Interviewer: What is the target?

Designer: It is a Bsp6I family type II restriction endonuclease from the DPANN group, or possibly one domain of it. The site is a set of strands and an adjoining loop, faced by helices 2 and 3 of a 93-residue minibinder.

Interviewer: The target sequence is: MKIIWARVNVNGNSIYAQITHKEEKDKELLNKLYFEWKKLNENIKKISTRGINLPEAISENAFCLFFESVFRVVRLQKGKCSYDCVDNKTGKRIQIKASSVKSDLTSFGPKSEWDDLYFLDFSKGDGTFLIYKIEKEWIYNHKVNRQQTFEEQQKQSRRPRFSIIKEIINPRKLKPVKICKL

The starting binder is: SEWLRRKVAAMPPSQRLPYAEAVQDELSAFTTAHTDVKEPIEDRLDELDDATGGGSPGVAAAQRQAKAAFDRVENRFNPVNDVVLELIEQAKQ

Modelled complex:
Amino acid sequence: MKIIWARVNVNGNSIYAQITHKEEKDKELLNKLYFEWKKLNENIKKISTRGINLPEAISENAFCLFFESVFRVVRLQKGKCSYDCVDNKTGKRIQIKASSVKSDLTSFGPKSEWDDLYFLDFSKGDGTFLIYKIEKEWIYNHKVNRQQTFEEQQKQSRRPRFSIIKEIINPRKLKPVKICKL
Amino acid sequence: SEWLRRKVAAMPPSQRLPYAEAVQDELSAFTTAHTDVKEPIEDRLDELDDATGGGSPGVAAAQRQAKAAFDRVENRFNPVNDVVLELIEQAKQ
Repeated sequence: MKIIWARVNVNGNSIYAQITHKEEKDKELLNKLYFEWKKLNENIKKISTRGINLPEAISENAFCLFFESVFRVVRLQKGKCSYDCVDNKTGKRIQIKASSVKSDLTSFGPKSEWDDLYFLDFSKGDGTFLIYKIEKEWIYNHKVNRQQTFEEQQKQSRRPRFSIIKEIINPRKLKPVKICKL
Repeated sequence: SEWLRRKVAAMPPSQRLPYAEAVQDELSAFTTAHTDVKEPIEDRLDELDDATGGGSPGVAAAQRQAKAAFDRVENRFNPVNDVVLELIEQAKQ
């Protein structure tokens, strides 16, 4: 994969962004990087109570690999980027969240904005990941604690943090929209 | 931009893709270097604007001048990069 500057479609507007351009060897590269991370994480957990989170560069590029029109955005030429990927065909801004364990704890920025949200479940541990499409209203209306919704925490410039698997996916018996393997 | 199209068209077909990719690498390096300078300057000016409550005419003027300078650079590079990307796509066909 190669990081380049190119035009992308965001909500019908052609803007310049630094994106990851996809190449034929990208699946092999991501497979290698995933298992190198996995081995390192297993070893770190032998000497620490905490491992290493699956790098966003691996999970976000893994998503883009299996959606032809979707590109990871490294940064915008103009303005700050609040999303992870763009679907160049639809112009949708895409947020990616991922976990390597079923006991996920997902964090959002206080200014995160997206049109589509996907959650990637890598917990099988063999490079397989389940892709769930998460509706925006399920997140924004979600009670992060007994007194506050996600939206209320964002208005207070807080970082909402909760389990998407436990609190969004499982209660709705949500099915993955796609199952992929690196 | 038309000069670059003519130069590539005058090349043997086997040389077109490597040449266009080399030009892409140079333009991407320039755009990256430009952005690496721009972001800290914009971030620092935003910090000063916040510290003055948005009311400093001097900070506002500096923000406008920086934006104009950065836009001018981007307006020179972006059309050339558009042509280069088009030529790469054509050379792959």

Designer: All structures and outcomes here come from comparing computed predictions, not from measurements.

Interviewer: The first step is D25Q. In helix 2, the binder's D25 forms a salt bridge with the target's K2. Is the mutation a predicted upgrade for binding?

Designer: No, a large downgrade, and the binder has no reliable placement. Glutamine can hydrogen-bond but is uncharged, so the pairing with lysine probably depends on charge.

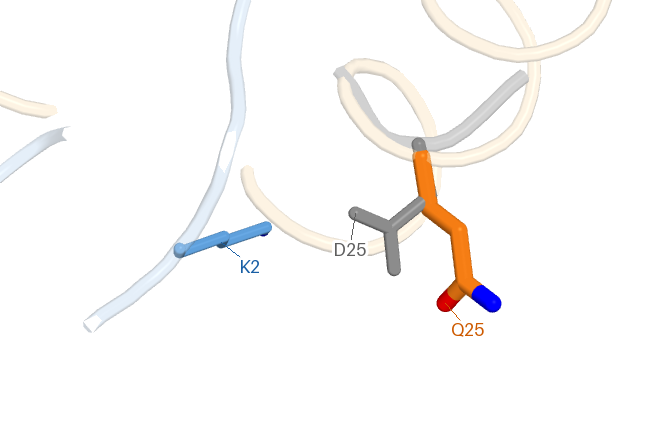
D25Q is overlaid on the earlier pose, with the old side chain gray, the new one orange and the target's K2 blue. Each close-up shows one of several predicted models, with close polar atoms joined by dashes; the description keeps to bonds found in a majority of the models.

Interviewer: In helix 3, D82 rests against the target's R7, forms a salt bridge with it and hydrogen-bonds to its Y16. Does the design bind better with D82L?

Designer: No, it is predicted to bind far worse, with no convincing pose. Leucine can make neither polar interaction, which likely explains the loss.

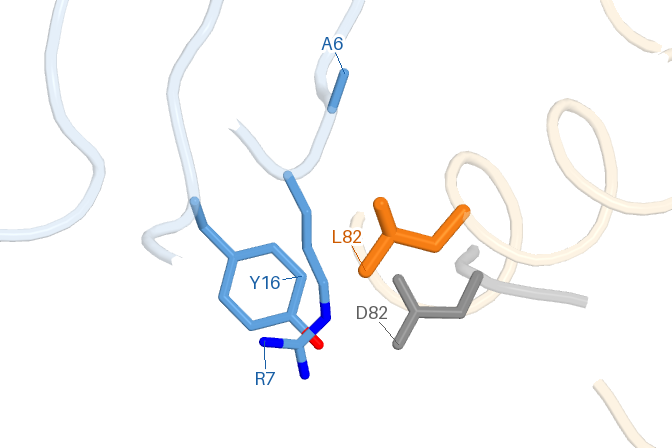
D82L is shown with the target's A6, R7 and Y16.

Interviewer: D71, also in helix 3, makes a salt bridge with K78 in the target's loop. Does D71Q strengthen binding?

Designer: No, predicted binding gets much weaker, and the docking becomes uncertain. Again, a neutral amide seems a poor substitute for an acid facing lysine.

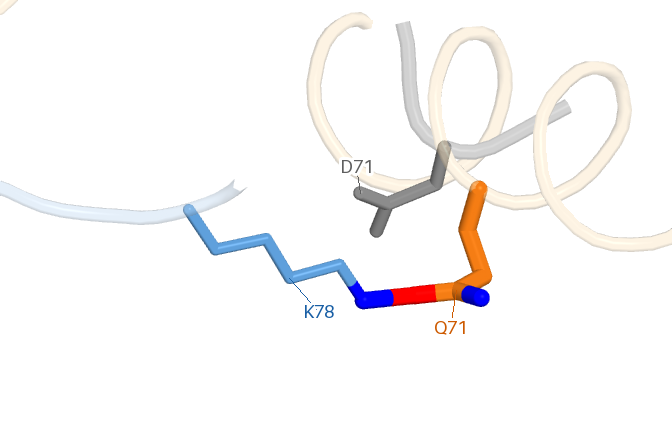
D71Q is shown with the target's K78.

Interviewer: E21, in helix 2, has no consistent contact with the target. Does E21I outperform the best design so far, still the starting one?

Designer: No, it underperforms badly in the predictions, without a dependable pose. The contacts don't explain this, though the negative charge may attract this basic site from a distance.

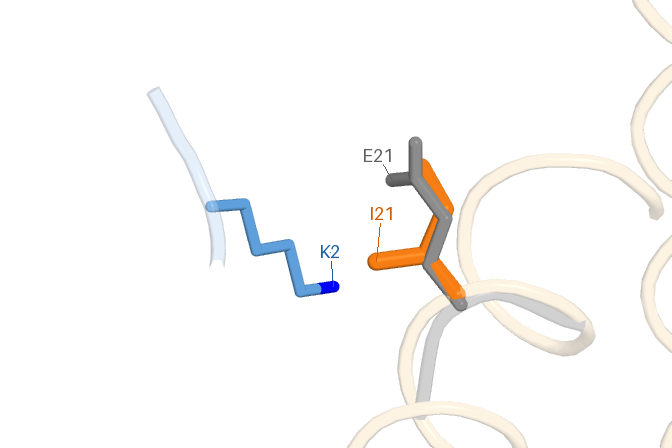
E21I is overlaid on the earlier pose, with the target's K2.

Interviewer: The binder's N78, in helix 3, lies against the target's Y16, shares a backbone hydrogen bond with it and hydrogen-bonds to the target's Q77. Would N78L hold on more firmly?

Designer: No, less firmly, as modelled. Leucine keeps both tyrosine contacts but only packs against the target's Q77. Some contacts appear elsewhere, yet the binder's D71 and E74 lose their salt bridges to the target's K78, which may be the greater cost.

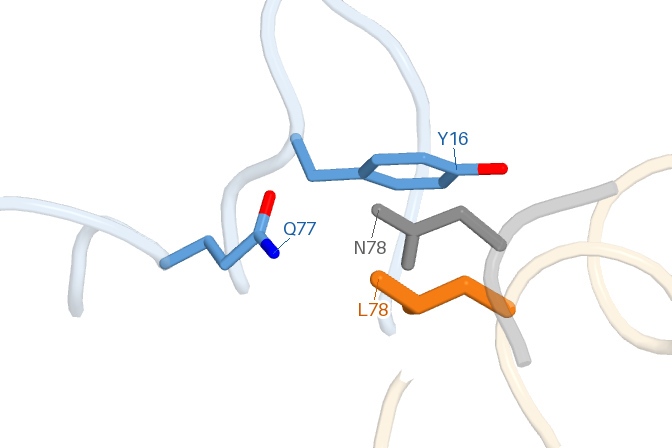
N78L is shown with the target's Y16 and Q77.

Interviewer: Back at the binder's D71, the partner of the target's K78, does binding drop with D71Y?

Designer: Yes, predicted binding drops steeply, and no trustworthy pose emerges. Two very different neutral replacements fare alike, suggesting that the charge is what counts.

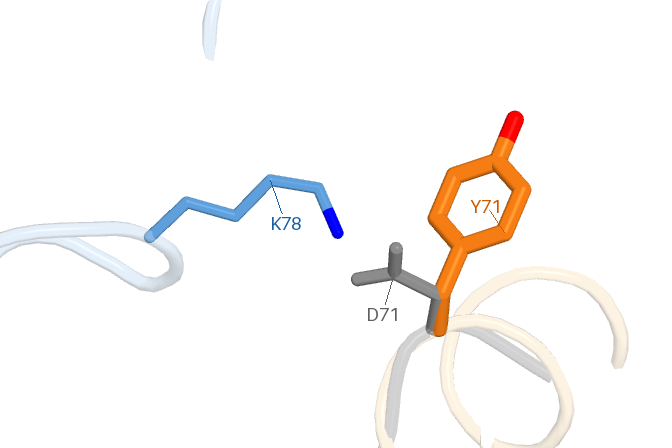
D71Y is overlaid on the earlier pose, with the target's K78.

Interviewer: S28, in helix 2, just grazes the target's I4 and W5. Is S28W an upgrade?

Designer: No, it is a large predicted downgrade. The new ring meets the target's W5, but the binder's Q24 and D25 lose their bonds to the target's K2, and the binder's D71 loses its salt bridge. The bulk probably shifts the helices out of position.

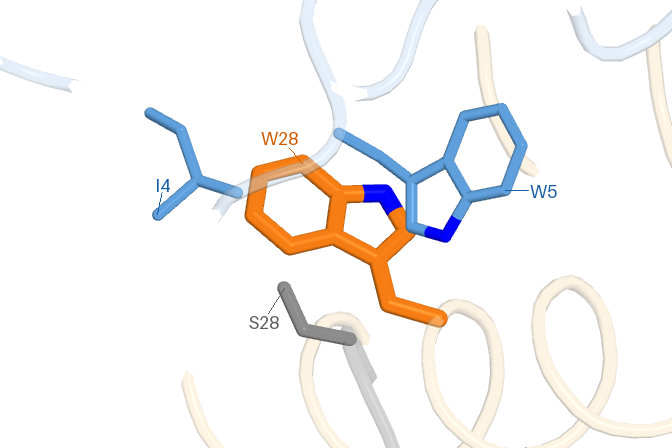
S28W is shown with the target's I4 and W5.

Interviewer: Further along helix 2, T35 sits against the target's W5 and R75. Is binding better with T35Q?

Designer: Yes, it is predicted to be better, and this becomes the best design so far. Glutamine touches the target's W5 and Q77 and hydrogen-bonds to the latter's backbone. It may fit this spot better than threonine does.

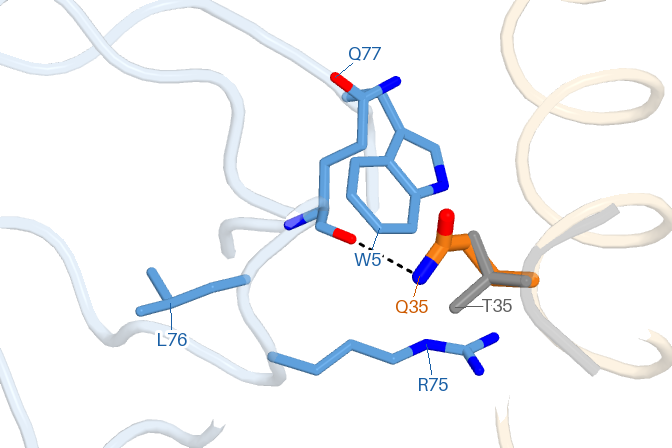
T35Q is shown with the target's W5, R75, L76 and Q77.

Interviewer: In that design, N81 on helix 3 leans on the target's Y16. Does N81F strengthen binding?

Designer: Yes, it strengthens predicted binding and is carried forward. Phenylalanine contacts both W5 and Y16 of the target, plausibly burying their aromatic surfaces. The binder's Q24 gains contact with the target's I4 and a hydrogen bond to its W5 backbone, while the binder's S28 settles against that tryptophan.

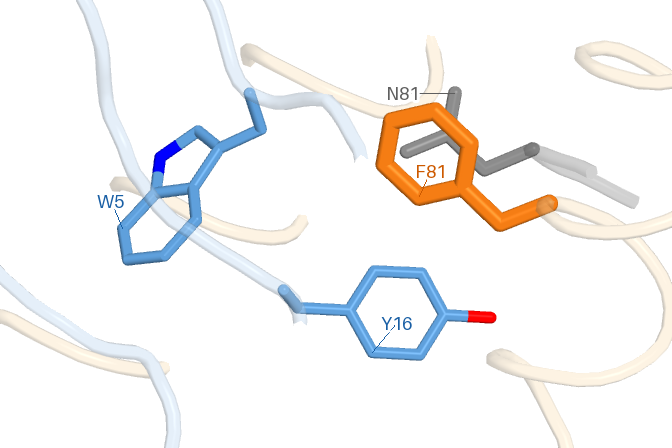
N81F is shown with the target's W5 and Y16.

Interviewer: The binder's Q35 now touches the target's W5 and Q77 and hydrogen-bonds to its backbone at L76 and Q77. Does Q35V outperform the best design so far?

Designer: No, predicted binding is on par, so glutamine stays. Valine contacts the target's W5 and R75, as threonine does. Those hydrogen bonds therefore look dispensable, and the contacts alone don't explain glutamine's advantage over threonine.

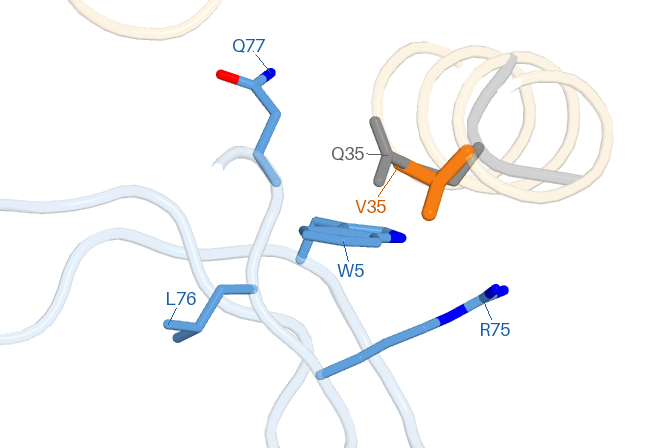
Q35V is shown with the target's W5, R75, L76 and Q77.

Interviewer: E74, in helix 3, lies against the target's Q77 and forms a salt bridge with its K78. Would E74W give a firmer hold?

Designer: No, the modelled hold is far weaker. Tryptophan touches both residues but cannot make the salt bridge. The binder also loses D71's bridge and N78's backbone hydrogen bond. Lost charge and added bulk may both contribute.

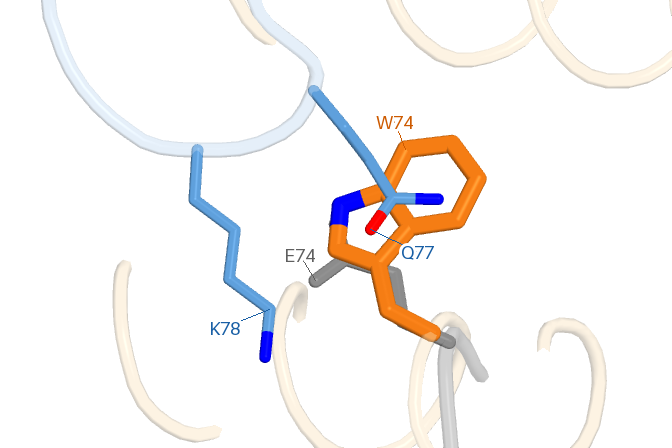
E74W is shown with the target's Q77 and K78.

Interviewer: The binder's F77, in helix 3, only brushes the target's Q77. Does binding drop with F77H?

Designer: No, predicted binding climbs, and the mutation is kept. Histidine makes no persistent target contact, and the binder's Q24 and Q35 give up some of theirs, so the contacts don't account for the gain. A more polar ring may suit this peripheral position.

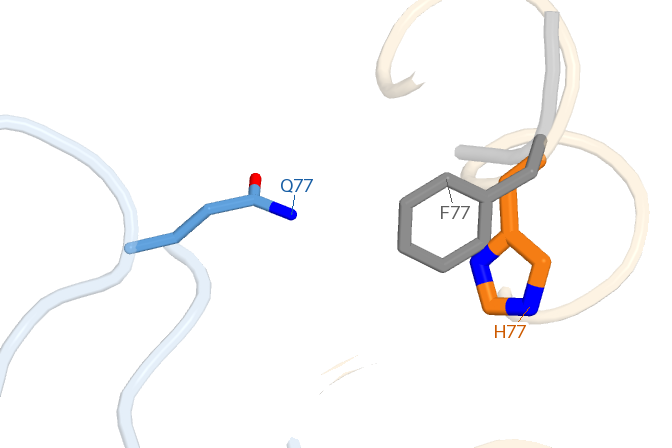
F77H is shown with the target's Q77.

Interviewer: Q24, in helix 2, hydrogen-bonds to the backbone of the target's W5. Is Q24L an upgrade?

Designer: No, it is a severe predicted downgrade that leaves the binder's placement unresolved. Leucine's side chain cannot hydrogen-bond, so it may leave the strand's backbone without a partner.

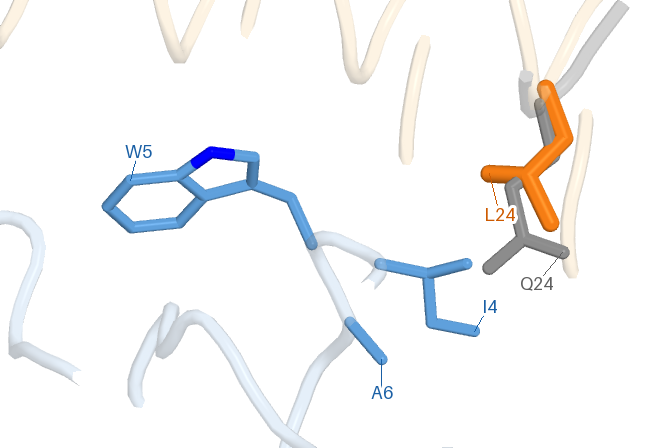
Q24L is shown with the target's I4, W5 and A6.

Interviewer: T31, on the same helix, rests on the target's W5. Does the design bind better with T31M?

Designer: No, the prediction is about the same, so threonine stays. Methionine touches the same tryptophan. Helix 2 gains contacts with the target's I4, Q18 and L76, while helix 3 loses backbone hydrogen bonds with the target's Y16. These changes may cancel.

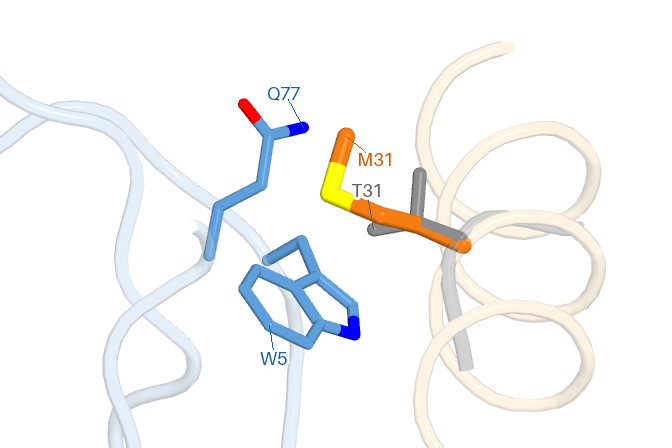
T31M is shown with the target's W5 and Q77.

Interviewer: The binder's F81 spans the target's W5 and Y16. Does reverting it with F81N strengthen binding?

Designer: No, computed binding weakens. Asparagine touches the target's Y16 and hydrogen-bonds to it and to the W5 backbone, but the binder's Q24 and S28 lose their hold on that tryptophan. Aromatic packing seems worth more here than these polar bonds, and phenylalanine stays.

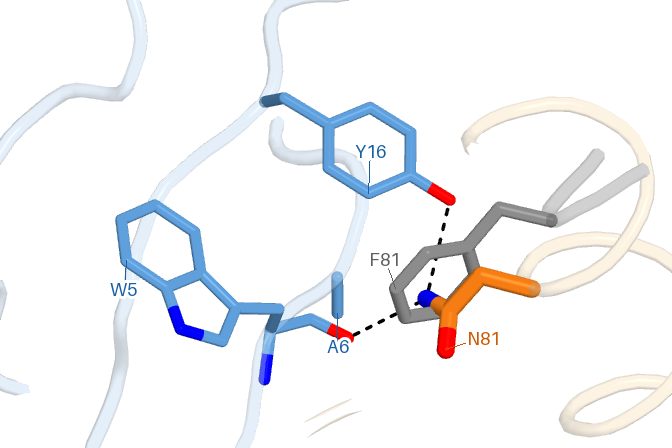
F81N is shown with the target's W5, A6 and Y16.

Interviewer: E39, in helix 2, lies along the target's R75 and forms a salt bridge with it. Does E39L outperform the best design so far?

Designer: No, it is predicted to underperform. Leucine keeps the packing but loses the bridge, with nothing else changing, which points to the value of the charge.

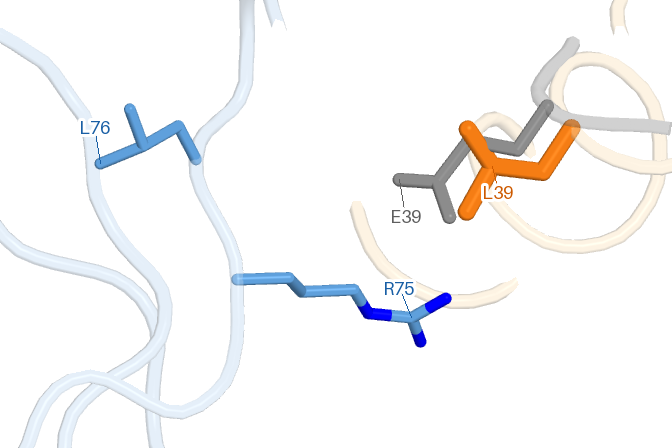
E39L is shown with the target's R75 and L76.

Interviewer: Which design is best overall?

Designer: The one carrying T35Q, N81F and F77H. It is predicted to bind far better than the start, with a confidently modelled interface.

Its sequence is: SEWLRRKVAAMPPSQRLPYAEAVQDELSAFTTAHQDVKEPIEDRLDELDDATGGGSPGVAAAQRQAKAAFDRVENRHNPVFDVVLELIEQAKQ

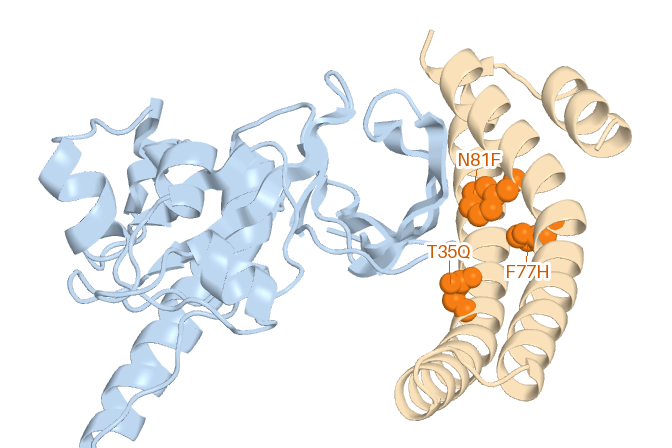
The final complex shows the target in pale blue, the binder in pale orange and the side chains that differ from the start as orange spheres.

Interviewer: What does this target want from a binder?

Designer: The predictions favor acids facing its basic residues: binder D25 with target K2, and likewise E39 with R75, D71 and E74 with K78, and D82 with R7. The binder's D36 and D43 also form salt bridges, though no step tests them.

Against the target's W5 and Y16, they favor phenylalanine at binder position 81. Around it, the binder does best with a hydrogen-bonding glutamine at 24, a small residue at 28 and asparagine at 78. Position 35 accepts glutamine or valine, 31 accepts threonine or methionine, and 77 prefers histidine to phenylalanine.

They argue against tryptophan at 28 or 74, against trading polar contacts for leucine, and against removing acids near the site, even the binder's E21, which has no regular partner.